# Mutations in an antibody Fv against a BlaI/MecI/CopY family regulator

Target, a BlaI/MecI/CopY family transcriptional regulator from Streptosporangiales: MKEFGDLESAIMDALWAADRPLSVREVRERMHYDRAVAYTTVMTVAGILFRKGLLRREKTGRAWRYWPHETRAEHAARLMGEVLATGGDRKVTMVRFIERCSDEEVTRLHDVLAEARARRGIAS

Starting Fv: VH: QVQLVQSGAEVKKPGASVKVSCKAFGYSSDLYVMHWVRQAPGQGLEWVGWIDLDDGDTNYAQKFQGRVTMTRDTSISTAYMELSRLRSDDTAVYYCARVLDPSTLTEIWGQGTMVTVSS VL: DIQMTQSPSSVSASVGDRVTIACRASESIGDILNWYQQRPGKAPQLLIYAADILTSGVPSRFSGSGSGTDFTLTINSLQPEDFATYYCQQGLSDPYTFGGGTKLEIK

Here is the predicted structure of the unmutated complex.
């Protein structure tokens, strides 16, 4: 499942790494891409990402400033949910994913699951 | 309705300079970059450069570096492109163009300014 | 600079025909490829953005495709108003560069 082209990913990565809304100029300065990207191209792709609902924006002075609609973690969680929905059997898919995890990762998943059950009030 | 209106046709001799204007009417743009593109008679399109109308920053194609100057006057919503040391192969229609809103993919162009360089 | 090569340089077709125009970039530009339509005596007009996104008001008989270096513009069911010259343009890197154009003549 491919969601972003390389340029879209570079722009999203710059915005996810930022601690504040960024102008197109600031995005262009912070993004990592294999070659120099034209300013107006970054501007237009940011607008397309906004149209897709991946960015929010506010006009400050004469310039739009952008920030992600979802955090990187929220975005990844949504993609994981979509993958689980296409895998046929969610339980089997989860088991196979966990089988690929390191022992350290399994321990952290156990801790995260225990915390999530407590927040939801689910008895163990 | 946003409209770009350019100055009239110019006839120049080799070695002279020309300054083309591009005035915005009915302005409501969220974007501040004006591109300049030229087209020699019977030929294709060639990008000259852009100017940021907000802060005056510019970017020129290497071919025009040292001969082109882009400026703007925000008080009258007008951008300018000046090309110096004109040659016969600078004969072209010169267009200004801008993106109004990338979220709607709206782009507008001026009507073009014919610049003829002949001895 | 990224060079854009367009083919054919001209085509003559009838109303109702399907026309395909090719554009090749000298190096990968992802999908950052625009198509412009220029009617005689008029300024160019943005037709397709980012290889396959039609701009507002463009009829659905127009479509674009491609990624990397090879791109196509397709006009299904050609209409008399489609008589124009078509240009591809890469928007990835400065300087922006255009293909040489394809003149479409309607018989």

The site centred on the target helix carrying Tyr39, Thr40, Thr41, Thr44 and Ile48, bordered by basic residues including Arg25, Arg35, Arg51, Lys59 and Arg62. Binder residues are prefixed H: (heavy chain) or L: (light chain), and target residues have no prefix. Numbering is sequential along each chain. All structures and outcomes here were computed, not measured in an assay.

## H:V33P

The CDR-H1 mutation H:V33P was predicted to improve binding, and this design became the running best. H:Val33 had rested against Tyr39 and Thr40, whereas proline lay against Tyr39 and Met43. H:Tyr32 also reached Met43, H:His35 traded packing on Thr40 for a hydrogen bond, and H:Ser29 bonded to Lys59. The salt bridge from H:Asp101 to Arg57 and the hydrogen bond from L:Tyr96 to Thr40 were lost. The compact proline ring probably suited the nonpolar patch formed by Tyr39 and Met43.

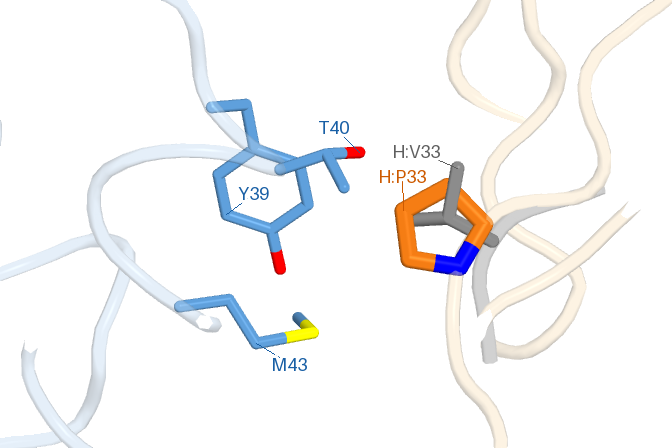
H:V33P beside Tyr39, Thr40 and Met43, with the old side chain in gray, the new one in orange and target residues in blue. Only one of the repeated predictions is pictured each time, with dashes for its possible hydrogen bonds; the discussion ignores those that don't recur across predictions.

## H:L31E + H:T104W + L:L92Q

With H:L31E + H:T104W + L:L92Q, predicted affinity fell sharply, and no reliable complex emerged. In the running best, H:Leu31 had leaned on Arg62 and H:Thr104 had only grazed Arg51. L:Leu92 had nestled among Tyr33, Arg35 and Val37, its backbone hydrogen-bonded to that of Ala38. A polar glutamine may have been a poor substitute there, although either heavy-chain mutation could also have been responsible.

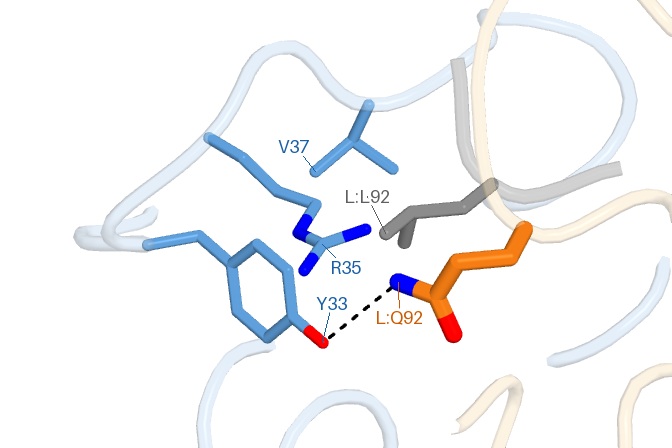
L:L92Q with target residues Tyr33, Arg35 and Val37.

## H:Y32D

H:Y32D left predicted affinity about the same and was not kept. Tyrosine had packed against Met43, which the shorter aspartate hardly reached. Small shifts elsewhere went both ways: H:Asp54 settled against Arg62, H:Pro102 replaced H:Leu105 at Ile48, and H:Ser29 let go of Lys59. The aromatic ring therefore appeared dispensable.

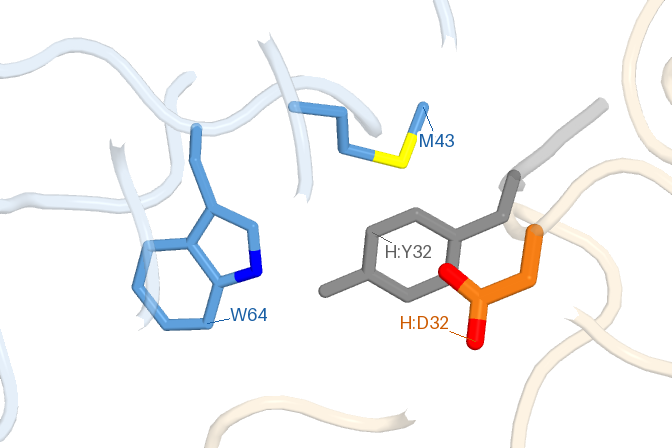
H:Y32D with target residues Met43 and Trp64.

## H:S29Y

The H:S29Y design performed about as well in silico as the running best, which stayed in place. Serine had hydrogen-bonded to Lys59, while tyrosine found no lasting partner. H:Asp30 also lost its salt bridge with Lys59 and H:Leu31 left Arg62, but H:Pro33, H:His35 and H:Trp50 closed around Thr40. Either the Lys59 contacts mattered little or the added packing made up for them.

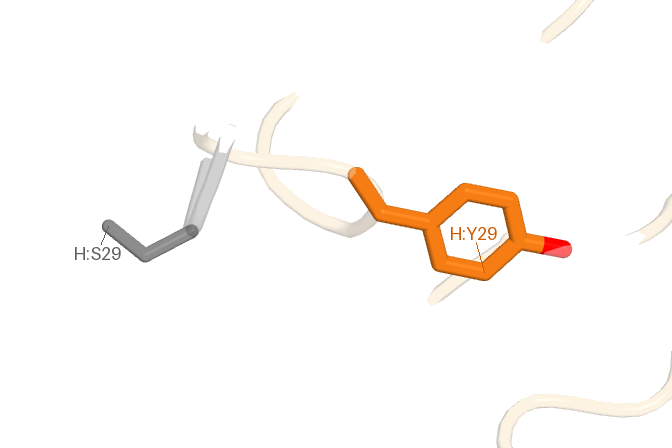
H:S29Y, with the old binder overlaid on the new pose and no target residue near enough to draw.

## H:D52L + L:I32R

Predicted affinity rose with H:D52L + L:I32R, and both mutations entered the running best. In CDR-H2, H:Asp52 had formed a salt bridge with Arg25, and leucine packed against Tyr39 instead. In CDR-L1, L:Arg32 preserved the isoleucine's contact with Leu7 and added a salt bridge to Glu8, as its long nonpolar stem and charged tip allowed.

Elsewhere, H:Val99 reached Met43, L:Asp94 paired with Arg28 and L:Tyr96 met Thr40, while H:Ser29 and H:Asp30 both released Lys59. The gain could not be assigned to either mutation alone.

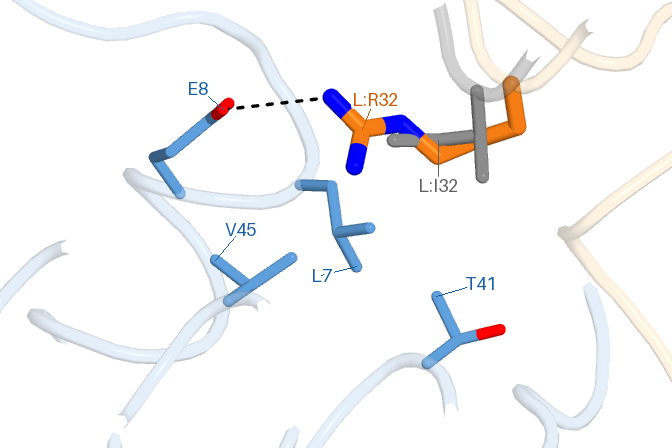
L:I32R with target residues Leu7, Glu8, Thr41 and Val45.

## H:L52N + H:V99F + H:S103G

The design carrying H:L52N + H:V99F + H:S103G outperformed the running best in silico and replaced it. Side-chain contact actually thinned at these positions. H:Leu52 had packed against Tyr39, but asparagine only brushed Tyr39 and Arg25. H:Val99 had lain against Met43, but phenylalanine just skimmed Thr40. H:Ser103 had rested on Arg51, to which glycine now made a backbone hydrogen bond.

The H:Leu100 backbone also bonded to Thr44, and H:His35 and H:Asp54 gained packing on Thr40 and Arg62, respectively. L:Arg32 lost its bridge to Glu8, and L:Tyr49 left Thr44 and Ile48. One plausible reading was that CDR-H3 had settled so that its backbone met the helix better, though no mutation was tested separately.

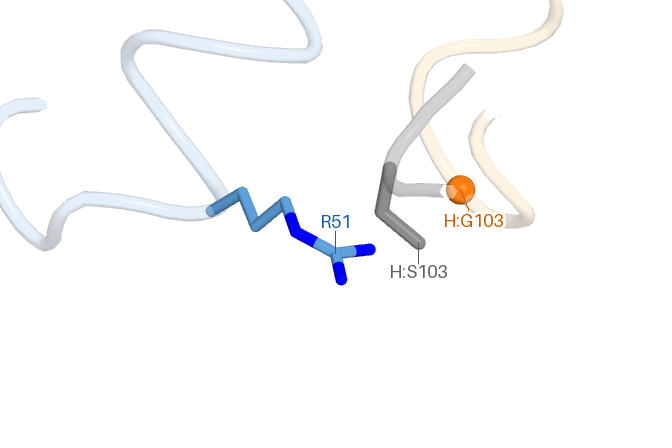
H:S103G with target residue Arg51, the old binder overlaid on the new pose.

## H:D30F + L:S93D

H:D30F + L:S93D was predicted to impair binding and was set aside. H:Asp30 had been paired with Lys59 again in the running best, whereas phenylalanine made no stable contact. L:Ser93 had packed against Arg35 and hydrogen-bonded to both it and the Ala36 backbone. Aspartate instead formed salt bridges with Arg25 and Arg28, and the Fv sat differently on the target. The new charge pairs apparently did not repay the loss of the earlier arrangement.

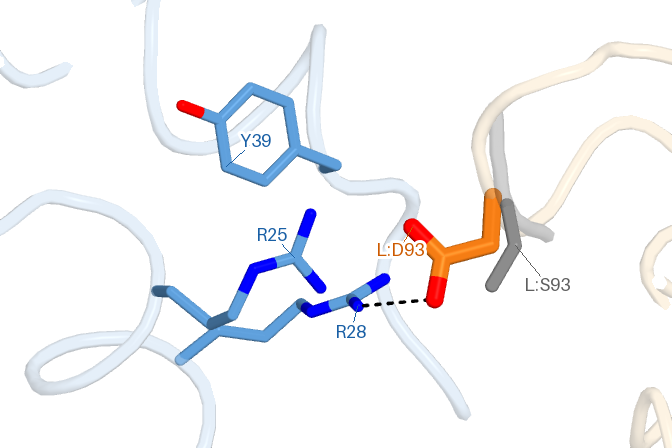
L:S93D with target residues Arg25, Arg28 and Tyr39, the old binder overlaid on the new pose.

## H:Y32F + L:S93W + L:D94L

Combining H:Y32F + L:S93W + L:D94L gave a far poorer predicted binder, which could not be placed on the target with confidence. Previously, H:Tyr32 had touched Met43, L:Ser93 had bonded to Arg35 and Ala36, and L:Asp94 had sat against Ala38. Since H:Tyr32 had earlier tolerated a more drastic change, suspicion fell on the two bulky, nonpolar replacements in CDR-L3. They may have crowded the target loop leading into the helix.

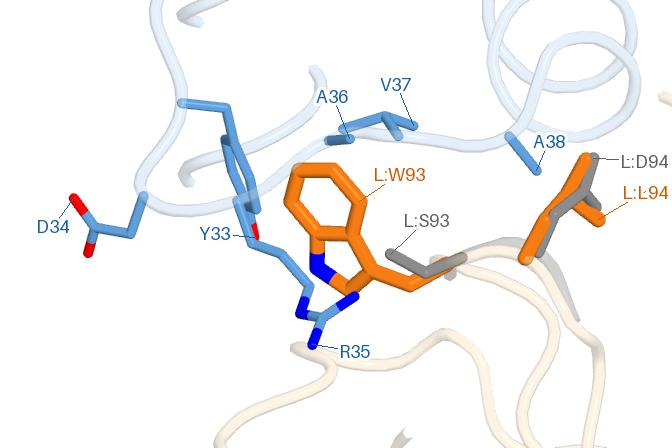
L:S93W + L:D94L overlaid on the earlier design's pose, beside target residues Tyr33 through Ala38.

## H:L31Y

Predicted affinity was essentially unchanged by H:L31Y, so leucine stayed. It had lain against Arg62 and Trp64, while tyrosine lay against Lys59. This looked like an even exchange of packing partners.

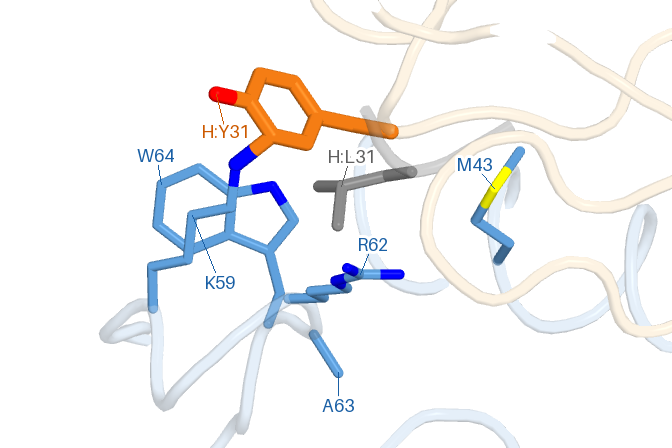
H:L31Y with target residues Met43, Lys59, Arg62, Ala63 and Trp64.

## H:D30W + H:N52Q + H:T104Q

The H:D30W + H:N52Q + H:T104Q design underperformed the running best in silico. Tryptophan gave up the salt bridge from H:Asp30 to Lys59, H:Gln104 lost the threonine's faint touch on Arg51, and neither found a steady alternative. H:Gln52 packed against Tyr39, which asparagine had only brushed, but H:Trp50 lost its own contact with that ring. The longer amide may have displaced a useful neighbour, although the three effects could not be separated.

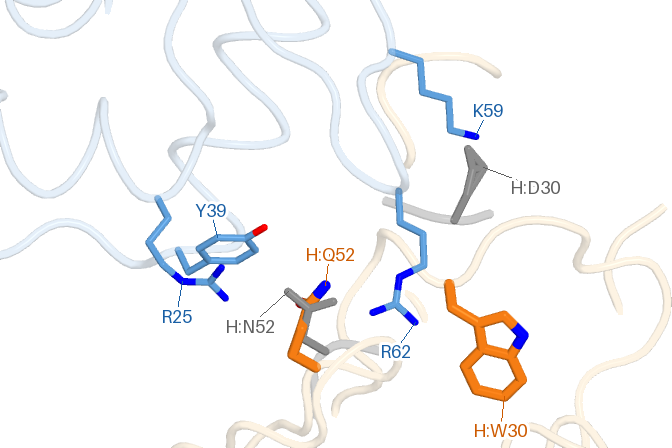
H:N52Q + H:D30W with target residues Arg25, Tyr39, Lys59 and Arg62.

## H:F99Y + H:T104Q + L:G91Y

Predicted affinity was lower with H:F99Y + H:T104Q + L:G91Y, and none was carried forward. Each new side chain nevertheless made more contact. H:Tyr99 packed against Thr40 and Thr44, and H:Gln104 against Arg51, where their predecessors had scarcely reached the target. L:Tyr91 kept the glycine's backbone hydrogen bond to Thr41 and added packing there, and L:Arg32 regained Glu8.

Against this, H:Leu100 lost its backbone bond to Thr44 and L:Ser93 its packing on Arg35. Extra bulk may have disturbed the fit along the helix, but the contacts did not clearly explain the result.

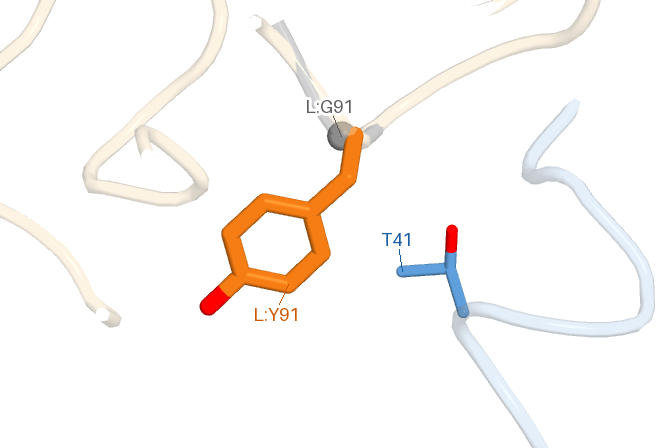
L:G91Y with target residue Thr41.

## L:D94I

On its own, L:D94I was predicted to impair binding severely, leaving no trustworthy pose. Aspartate had sat against Ala38 and, in an earlier design, had paired with Arg28. A branched, nonpolar side chain may have fitted badly there, or the negative charge may have mattered near the basic residues. The result also suggested that L:D94L had contributed to the earlier steep fall.

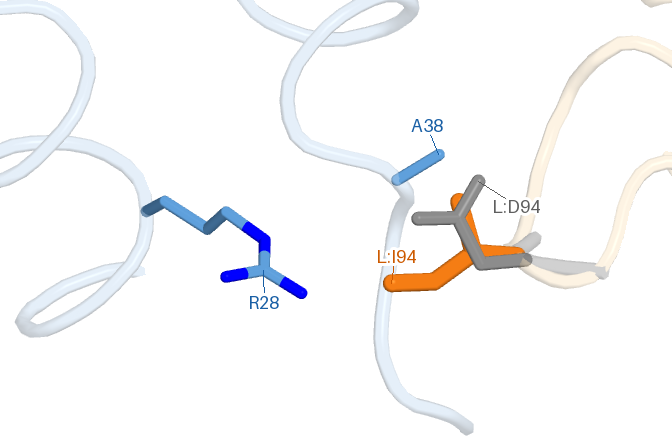
L:D94I overlaid on the earlier design's pose, with target residues Arg28 and Ala38.

## H:S29G

H:S29G made no appreciable difference to predicted affinity and was not adopted. Serine had been only marginally in contact with Lys59, and glycine formed a backbone hydrogen bond to it. With tyrosine and glycine both tolerated, this side chain seemed to matter little.

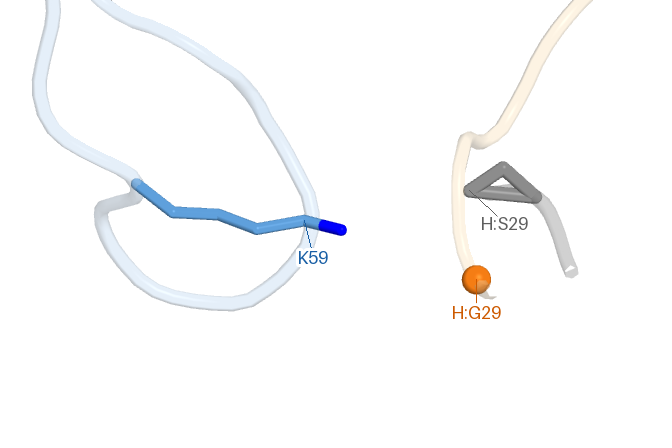
H:S29G with target residue Lys59.

## H:D55S + H:P102D

Predicted affinity fell steeply for H:D55S + H:P102D, and the binding mode became uncertain. H:Asp55 had formed a salt bridge with Arg25, which neutral serine could not reproduce. H:Pro102 had fitted against Thr44, Gly47 and Ile48, where aspartate would bring a charge onto an uncharged helix surface and remove the ring's restraint on CDR-H3. Either change could have accounted for the fall.

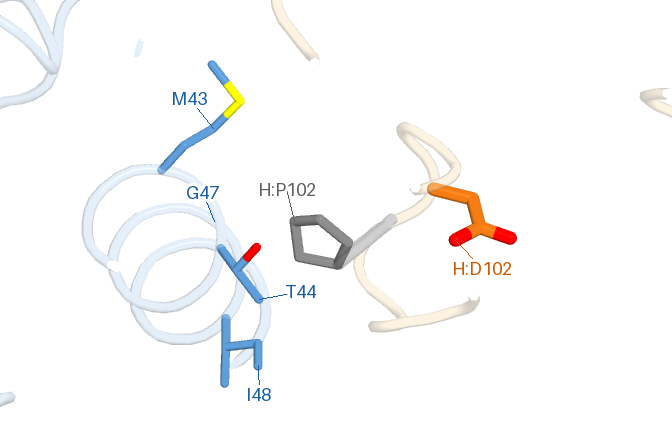
H:P102D overlaid on the earlier design's pose, with target residues Met43, Thr44, Gly47 and Ile48.

## H:D54Y

The H:D54Y design underperformed by a wide margin in silico, with no dependable placement on the target. H:Asp54 had packed against Arg62 in the running best and had formed a salt bridge with it in the starting Fv. A small acid probably suited this spot, though lost charge could not be distinguished from added bulk as the cause.

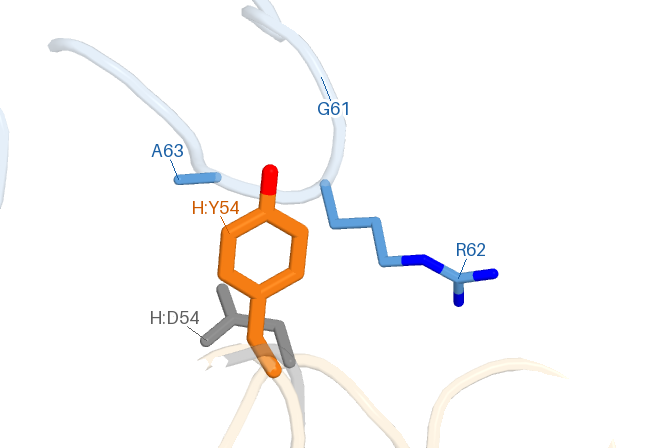
H:D54Y overlaid on the earlier design's pose, with target residues Gly61, Arg62 and Ala63.

## H:V33P + H:D52N + H:V99F + H:S103G + L:I32R

The best design overall differed from the start by these five mutations. It was a far better predicted binder than the starting Fv, with moderate confidence in the modelled interface.

Final Fv: VH: QVQLVQSGAEVKKPGASVKVSCKAFGYSSDLYPMHWVRQAPGQGLEWVGWINLDDGDTNYAQKFQGRVTMTRDTSISTAYMELSRLRSDDTAVYYCARFLDPGTLTEIWGQGTMVTVSS VL: DIQMTQSPSSVSASVGDRVTIACRASESIGDRLNWYQQRPGKAPQLLIYAADILTSGVPSRFSGSGSGTDFTLTINSLQPEDFATYYCQQGLSDPYTFGGGTKLEIK

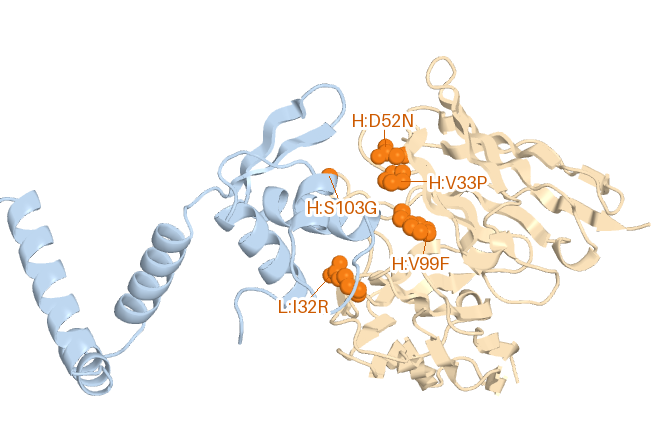
The whole final complex, with the target in pale blue, the binder in pale orange and side chains that differ from the start as orange spheres.

## What the predictions favored

Along the target helix, the predictions favored compact rings and backbone hydrogen bonds. H:Pro33 covered Tyr39 and Met43, supported by H:Trp50 on Tyr39 and H:His35 on Thr40. H:Pro102 lay over Thr44, Gly47 and Ile48, while the backbones of H:Leu100, H:Gly103 and L:Gly91 bonded to Thr44, Arg51 and Thr41, respectively. H:Asn52, H:Phe99, H:Gly103 and L:Arg32 were favored only as parts of combinations.

At the loop before the helix, the preferred CDR-L3 offered nonpolar L:Leu92, small polar L:Ser93 and acidic L:Asp94, with L:Tyr96 bonding to Thr41. Acids also faced the basic border: H:Asp54 at Arg62, H:Asp55 and H:Asp57 at Arg25, H:Asp30 at Lys59 and L:Glu27 at Arg35. H:Ser29, H:Leu31 and H:Tyr32 tolerated the single mutations tried.

The clearest changes to avoid were larger, uncharged replacements for H:Asp54 or L:Asp94, each of which alone sharply lowered predicted affinity. Evidence from combinations also argued, less firmly, against aromatics in place of H:Asp30 or L:Gly91 and against a charge in place of H:Pro102.